# A nanobody against the methyltransferase RsmD

The target was the 16S rRNA (guanine(966)-N(2))-methyltransferase RsmD from unclassified Betaproteobacteria: MVRIIAGRWKRKQLIVLDKKNLRPTPSKIRETLFNWLTLRLDLSSALVLDLFCGSGALGIEAASRGAKQVNFIDSDQKVVDQLNYFIEGLGNPKNIKTYCKEAIEWLKLNQNAKFDLVFLDPPFESSLITETLPILYNQVNYNGYIYVEYDKEMNSLFDSIGFEVVRVGKSGAVRYCLITKK

The starting binder was a nanobody of 125 residues: QVQLVESGGGLVQTGGSLRLSCAASGRTSKLLVMGWFRQAPGKEREFVSSIIFINNLTFYANSVKGRFTISRDNAKNTVYLQMNSLKAEDTAVYYCAAFAIIKGKDGPGYLREYWGQGTQVTVSS

In silico complex, binder last:
């Protein structure tokens, strides 16, 4: 169970499917992220993408805090169905859209879509961060941000694909950061 | 395995030019990006320039913009760094770097970093 921290859906609970690859971002990390964003991004005007959304904890938090639009992407239909069930309970807000599709395929099919905030939290020990970031470069607005969860040092890669690290944190083996276009 | 071999370094006067080359050999079909980093004595290694293989986008550190140009020869798996209007602060060992995704037969992919041995660039007045 994951609780929404702030905004119009504060204290509502997301149900987390018991699946091997689902690990919702802990509430302490989510609070830290949105504190980082407070001075950097006006959520009320922000187009948000939750690329490997899982339970939707990150994207729903952004929507609860007033994001203009949030798109949720996950390749697992059961994950998307559970998220849709939760969204129906919120009254089917018009600023939320969900897609059952692989993230890279979705990005390629939607090349003209641009975002102000992207959550990039794929399964650990995969190559998906490194496959996705070069594509995202052209789909994130200047002065936009990507939030990345990862498990090993990646600063040389971020530099090499045109991103700079704005904030970084660590909790156990999990690293997380906010990056932006140089 | 990918091997990177730099060439083209040397001694040059302020305002001069050099062209660095980095030839990649081995399993090069999975290369995502190649680029250049440099390290001056007593300093940390810093990013200089890169080129993304899928779309040929190029990136430059602010300190070299307008003076350095990265380019690629697809047929030879080689990247070049044309360095013009060289300054004393450009003196460093220049390292070629490459990043690749290596997938096993039925296993997950890995990010692999490859680095050359470096080539010295010295800019004197």
């Amino acid at each position: 169970m994951v609780r929404i921290i702030a905004g119009r859906w504060k204290r509502k609970q997301l149900i987390v499917l018991d699946k091997k690859n689902l690990r919702p971002t802990p509430s302490k990390i989510r609070e830290t992220l949105f504190n980082w964003l407070t001075l950097r991004l006006d959520l009320s005007s922000a187009l948000v993408l939750d690329l490997f959304c899982g339970s939707g904890a990150l994207g729903i938090e952004a929507a609860s805090r007033g994001a203009k639009q949030v798109n949720f992407i996950d390749s697992d239909q059961k994950v998307v169905d559970q998220l849709n069930y939760f969204i129906e309970g919120l009254g089917n807000p018009k600023n939320i859209k969900t897609y059952c599709k692989e993230a890279i395929e979705w990005l390629k099919l939607n090349q003209n879509a641009k975002f102000d905030l992207v959550f990039l939290d794929p399964p650990f020990e995969s190559s998906l961060i490194t496959e996705t970031l070069p594509i995202l470069y052209n789909q994130v607005n200047y002065n936009g941000y990507i939030y990345v969860e990862y498990d090993k040092e990646m600063n040389s890669l971020f530099d090499s694909i045109g991103f700079e690290v704005v904030r970084v944190g660590k909790s156990g083996a999990v690293r997380y950061c906010l990056i932006t276009k140089k | 395995q990918v091997q990177l071999v730099e060439s083209g370094g040397g001694l040059v006067q302020t305002g001069g030019s050099l062209r660095l080359s980095c030839a990649a050999s081995g399993r090069t079909s999975k290369l995502l990006v190649m680029g250049w980093f440099r390290q001056a004595p007593g300093k940390e290694r810093e990013f200089v320039s890169s080129i993304i293989f899928i779309n040929n986008l190029t990136f430059y550190a602010n300190s070299v913009k307008g003076r350095f140009t990265i380019s690629r020869d697809n047929a030879k798996n080689t990247v070049y760094l044309q360095m013009n209007s060289l300054k004393a602060e450009d003196t460093a060992v220049y390292y070629c770097a490459a990043f690749a995704i290596i997938k096993g037969k039925d296993g997950p992919g890995y990010l692999r970093e490859y680095w050359g041995q470096g080539t010295q660039v010295t800019v004197s007045s």

The site on RsmD was mostly helical, spanning Ser127 to Asn138 and Ser156 to Ile161, with adjoining loop residues such as Gly162. The nanobody's CDR1 placed Leu32 against the target's Pro134 and Val33 against Ser160. CDR2 covered Tyr137 and Ser160 through Gly162, CDR3 reached both helical stretches, and framework residues Phe37 and Phe47 lay along Ser156, Asp159 and Ser160.

Numbering is sequential along each chain and follows no antibody scheme. Every target residue named here is numbered above 125, and every nanobody residue below it. All structures and binding effects come from prediction, not from measurement. Each mutant was compared with the parent sequence, meaning the best design up to that point.

## CDR2 and the helix bearing Pro134

With I54F, computed binding went up. The nanobody's Ile54 had made no stable contact, whereas Phe54 lay against the target's Pro134. Aromatic rings pack well on proline, and the longer side chain probably bridged a gap that isoleucine could not. This mutant became the parent sequence.

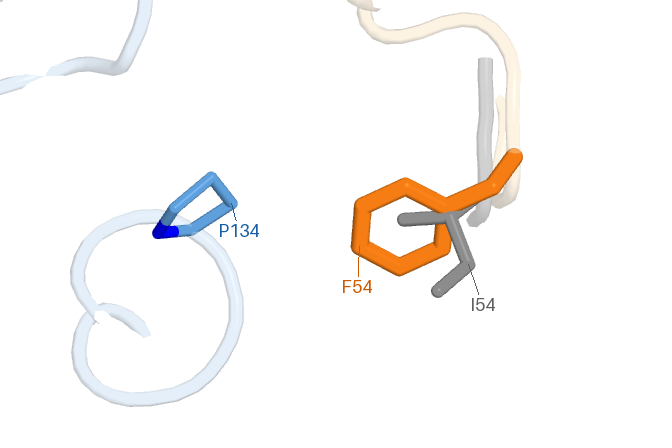
The I54F swap beside Pro134, with the old side chain in gray, the new one in orange and the target in blue. Throughout, dashed lines are the polar contacts of just the one model drawn; only those that persist from model to model count as bonds in the text.

S29D/L57Q scored above its parent in the predictions. In CDR2, Gln57 preserved leucine's packing on the target's Tyr137 and added a hydrogen bond to Asn138, while the nanobody's Leu32 picked up Thr130. Glutamine suits such a spot, having a nonpolar stem and a polar tip. Neither Ser29 nor Asp29 in CDR1 held a contact, so Gln57 was the likelier contributor, though it was not tested alone. Both swaps were kept.

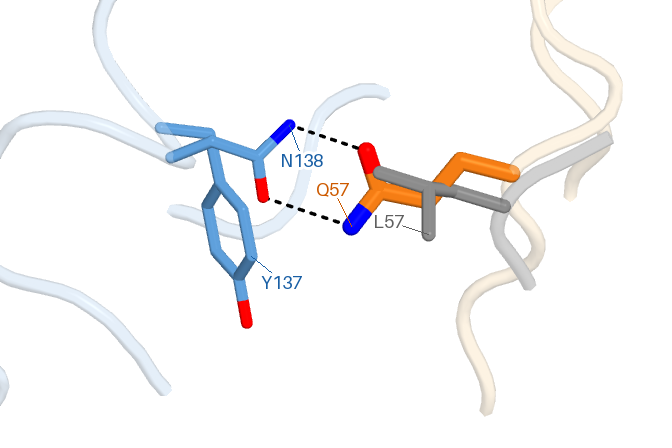
L57Q with the target's Tyr137 and Asn138.

## The surface around Ser160

S50V/P108K was predicted to impair binding severely. The parent's Ser50, in CDR2, rested on the target's Ser160 and hydrogen-bonded to its backbone, while Pro108 in CDR3 only grazed Glu125. The mutant had no reliable binding pose. Valine lacks the hydroxyl for that bond, but replacing the rigid proline might also have disturbed CDR3.

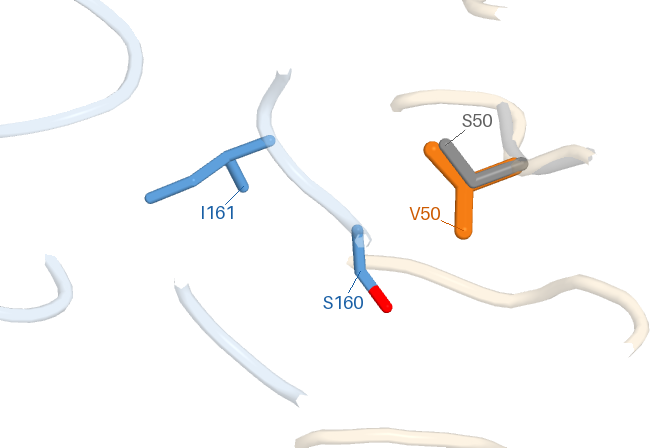
S50V laid onto the parent's pose, near the target's Ser160 and Ile161.

Computed binding also fell sharply for V33Q/F54I, which could not be placed on the target with confidence. It gave up Phe54's ring on Pro134 and put a longer, polar residue where Val33 had met Ser160. Because the starting design had accommodated Ile54, suspicion fell on Gln33, although its effect was not isolated.

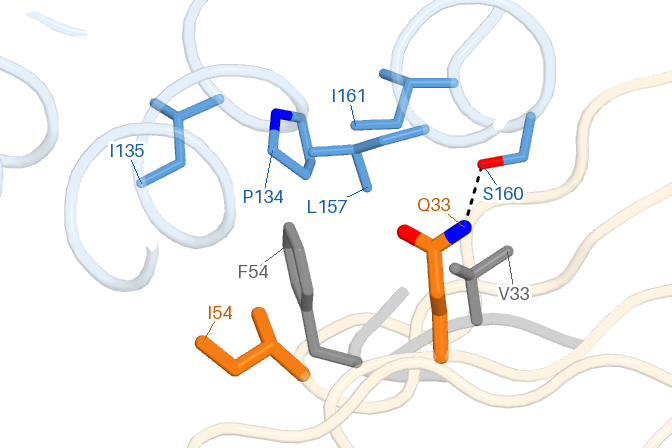
V33Q/F54I with the target's Pro134, Ile135, Leu157, Ser160 and Ile161.

For S50L, predicted affinity was far lower, and no dependable pose emerged. This single swap exchanged the hydroxyl that bonded to the target's Ser160 backbone for a bulky hydrocarbon. Both crowding and the missing bond were plausible causes.

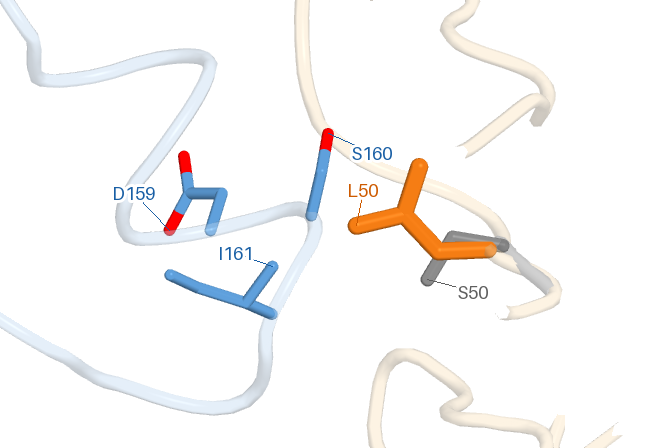
S50L superimposed on the parent's pose, with the target's Asp159, Ser160 and Ile161.

## The Thr130 and Pro134 patch

F54L was predicted to impair binding. Unlike phenylalanine, Leu54 made no lasting contact with the target's Pro134, and the nanobody's Leu32 lost that residue too. As with the original isoleucine, hydrophobicity seemed insufficient without the ring's reach and flat face.

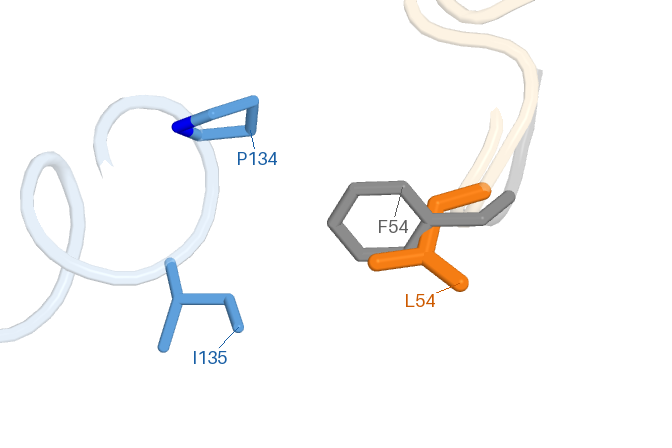
F54L beside the target's Pro134 and Ile135.

The mutant L32Y/L111I scored below the parent sequence in the modelling. Leu32 had packed on the target's Thr130 and Pro134, but Tyr32 merely brushed those two and Leu157. In CDR3, Ile111 stayed on Thr130 as leucine had. Elsewhere, the nanobody's Phe47 gained Lys182, and Gln57 lost its bond to Asn138. Tyrosine may have been too large to settle in, but the two swaps could not be judged separately.

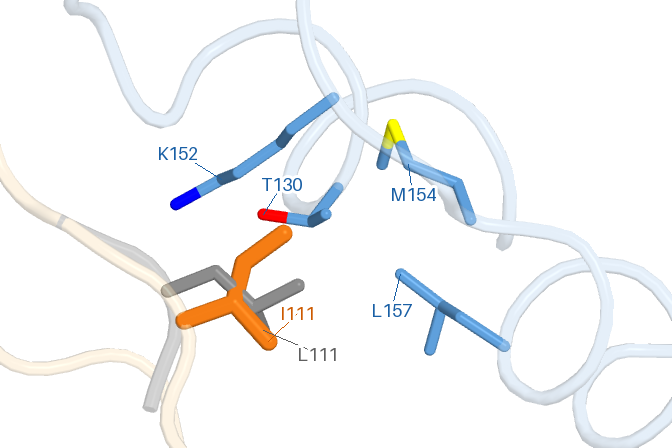
L111I among the target's Thr130, Lys152, Met154 and Leu157.

## The Tyr137 and Ile161 patch, with the loops around it

F59L sent computed binding steeply down. In CDR2, Phe59 had spanned the target's Tyr137, Ile161 and Gly162, and with leucine there the complex had no trustworthy pose. A smaller, branched side chain probably could not cover this largely nonpolar surface as a flat ring did.

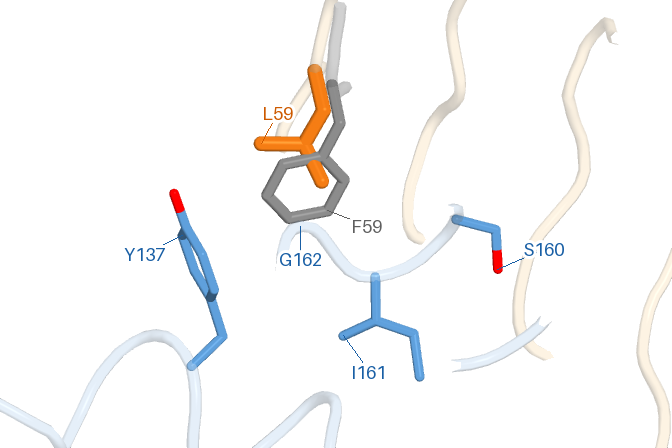
F59L with the target's Tyr137, Ser160, Ile161 and Gly162.

Predicted affinity was much lower for F59Y as well, again without a well-defined pose. Tyrosine adds only a hydroxyl, so an aromatic ring alone was not enough. The patch may have offered that hydroxyl neither room nor a bonding partner.

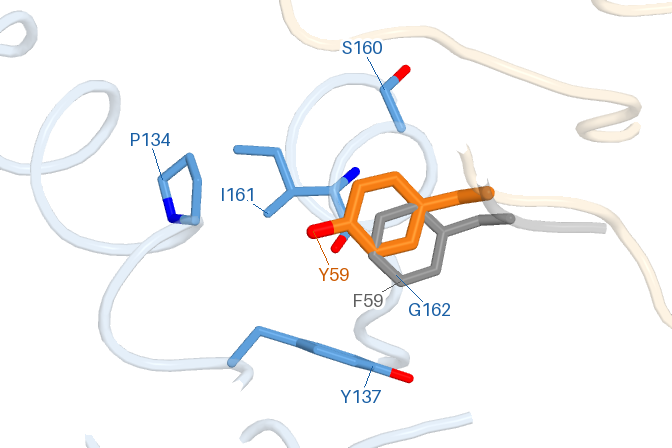
F59Y with the target's Pro134, Tyr137, Ser160, Ile161 and Gly162.

L32I was predicted to improve binding greatly and was carried forward. Leu32 had touched both Thr130 and Pro134 on the target, while Ile32 packed on Thr130 alone, so the contacts did not explain the gain. Isoleucine branches closer to the backbone and might have favored a better CDR1 shape.

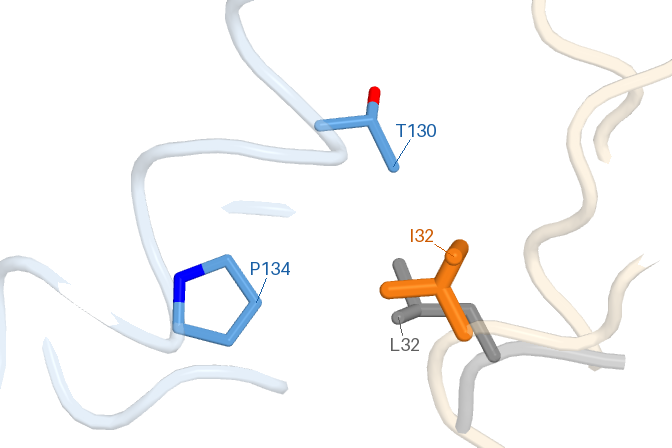
L32I near the target's Thr130 and Pro134.

The predictions scored F59M far below this new parent. Met59 still reached the target's Tyr137, Ile161 and Gly162, just as phenylalanine had. Touching the same residues need not mean fitting equally well, and a slender, flexible chain presumably covered them less snugly.

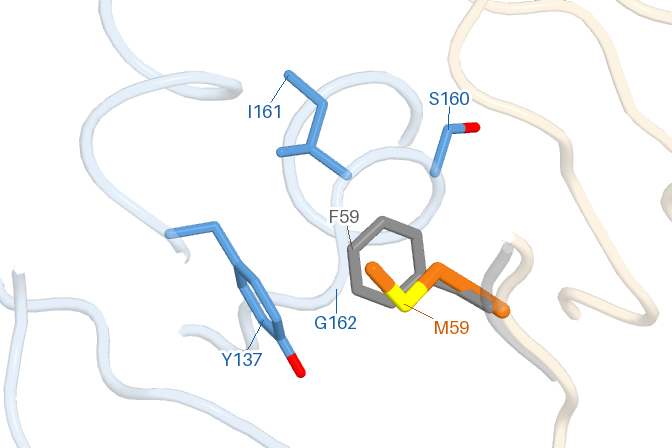
F59M against the target's Tyr137, Ser160, Ile161 and Gly162.

Computed binding rose with L31I/K105S, and both swaps entered the parent sequence. Neither position 31 in CDR1 nor position 105 in CDR3 had a persistent target contact before or after, leaving the gain unexplained.

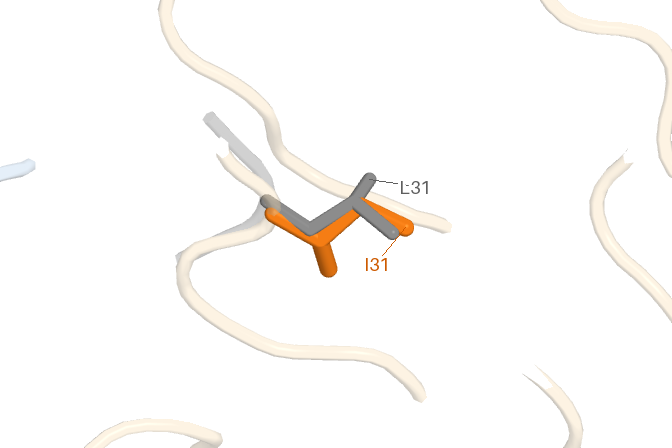
L31I, with no target residue close enough to be drawn.

F59W/K103N had far lower predicted affinity. Trp59 retained phenylalanine's three target partners, but the nanobody's Ile52 came off Ile161 and Phe54 came off Ile135, as though the larger ring had displaced CDR2. In CDR3, Lys103 had formed a salt bridge with the target's Glu131, whereas the shorter, neutral Asn103 held no contact. Either swap could have been costly.

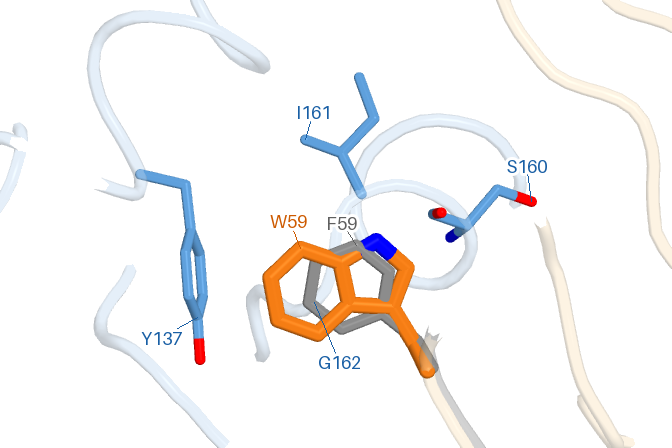
F59W with the target's Tyr137, Ser160, Ile161 and Gly162.

A large drop in computed binding followed V33I/F59I. The nanobody's residue 33 shifted from the target's Ser160 to Ile161, and Ile59 kept Ile161 and Gly162 but lost Tyr137. The result fitted a preference for Phe59, though Ile33 might have shared the responsibility.

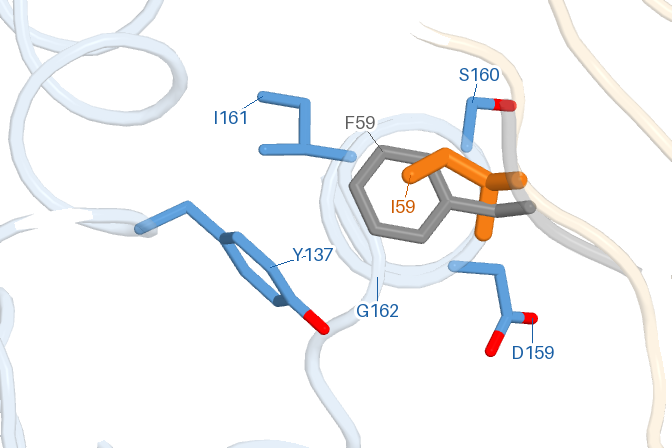
F59I with the target's Tyr137, Asp159, Ser160, Ile161 and Gly162.

## CDR3 at Ser127 and Glu131

L111A was predicted to improve binding and joined the parent sequence. Leu111 had packed on the target's Thr130, while Ala111 only skimmed Ser126, Ser127, Thr130 and Lys152. With no firm new contact to account for the gain, one possibility was that less bulk let CDR3 sit more comfortably against these polar residues.

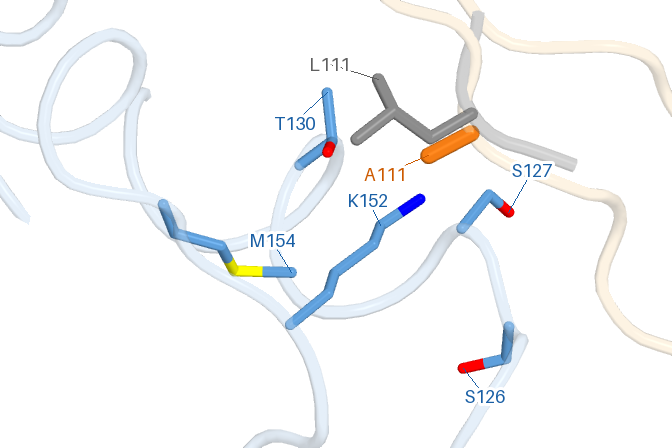
L111A among the target's Ser126, Ser127, Thr130, Lys152 and Met154.

With S50T/I101N, computed binding went down. Thr50 preserved serine's packing and backbone hydrogen bond at the target's Ser160. Asn101 made hydrogen bonds to Ser127 and Glu131 but, unlike isoleucine, packed only on Ser127, giving up Thr130 and Glu131. Elsewhere, the nanobody's Ile32 gained Glu131 and Ala111 gained Ser127, while Ile52 lost Ile161, Pro108 lost Ser126 and Trp115 lost Ser156. The new bonds apparently did not repay the lost packing, though neither swap was tested alone.

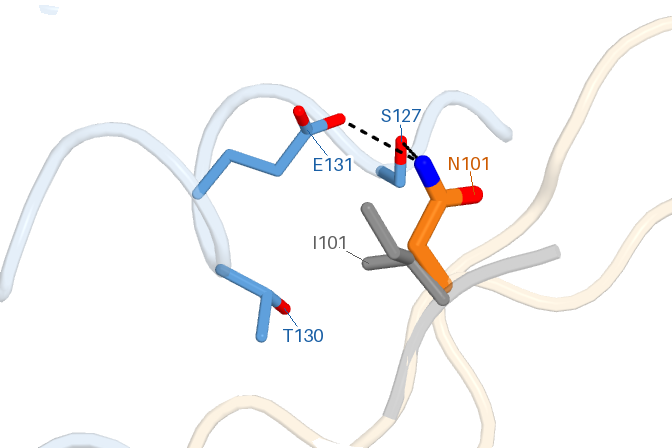
I101N with the target's Ser127, Thr130 and Glu131.

G109A left predicted affinity about the same and was not kept. Gly109's backbone had made two hydrogen bonds to the target's Ser127, and Ala109 retained the one between the backbones. The nanobody's Ala111 gained packing on Ser127 as Pro108 lost Ser126, so these small changes may have cancelled out.

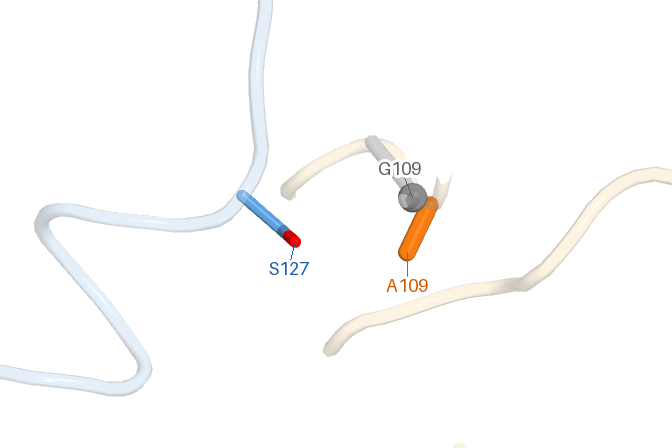
G109A beside the target's Ser127.

## What this surface asks of a binder

The best design carried S29D/L31I/L32I/I54F/L57Q/K105S/L111A, with a confidently modelled interface and far higher predicted affinity than the start: QVQLVESGGGLVQTGGSLRLSCAASGRTDKIIVMGWFRQAPGKEREFVSSIIFFNNQTFYANSVKGRFTISRDNAKNTVYLQMNSLKAEDTAVYYCAAFAIIKGSDGPGYAREYWGQGTQVTVSS

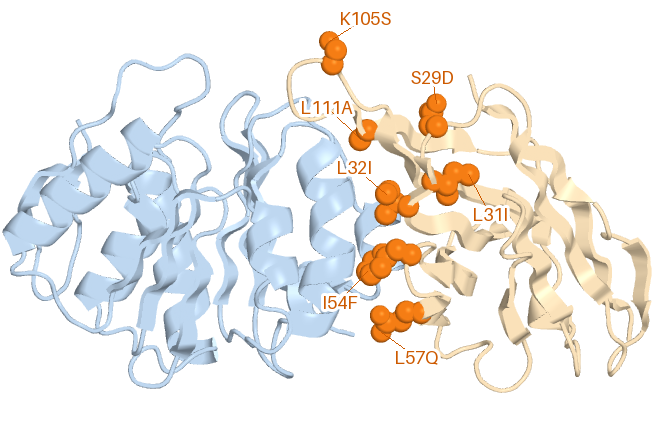
The final complex, with the target in pale blue, the nanobody in pale orange and side chains that differ from the start as orange spheres.

In CDR2, the predictions favored phenylalanine at 59 over the target's Tyr137, Ile161 and Gly162, another phenylalanine at 54 on Pro134 and Ile135, and a small hydroxyl-bearing residue at 50 to bond with the Ser160 backbone. They favored isoleucine at 32 against Thr130 and alanine over leucine at 111.

Support was less direct for Gln57 beside the target's Tyr137 and Asn138, compact Val33 on Ser160, nonpolar Ile101 across Ser127, Thr130 and Glu131, and positively charged Lys103 opposite Glu131, since these positions changed only in pairs. Position 109 accepted glycine or alanine against Ser127. The nanobody's Phe37, Phe47, Ile52, Phe99 and Trp115 completed the packing but were never varied.

The predictions argued most strongly against replacing Phe59, even with tyrosine, and against purely hydrophobic side chains at 50. They also disfavored trading the ring at 54 for an aliphatic residue.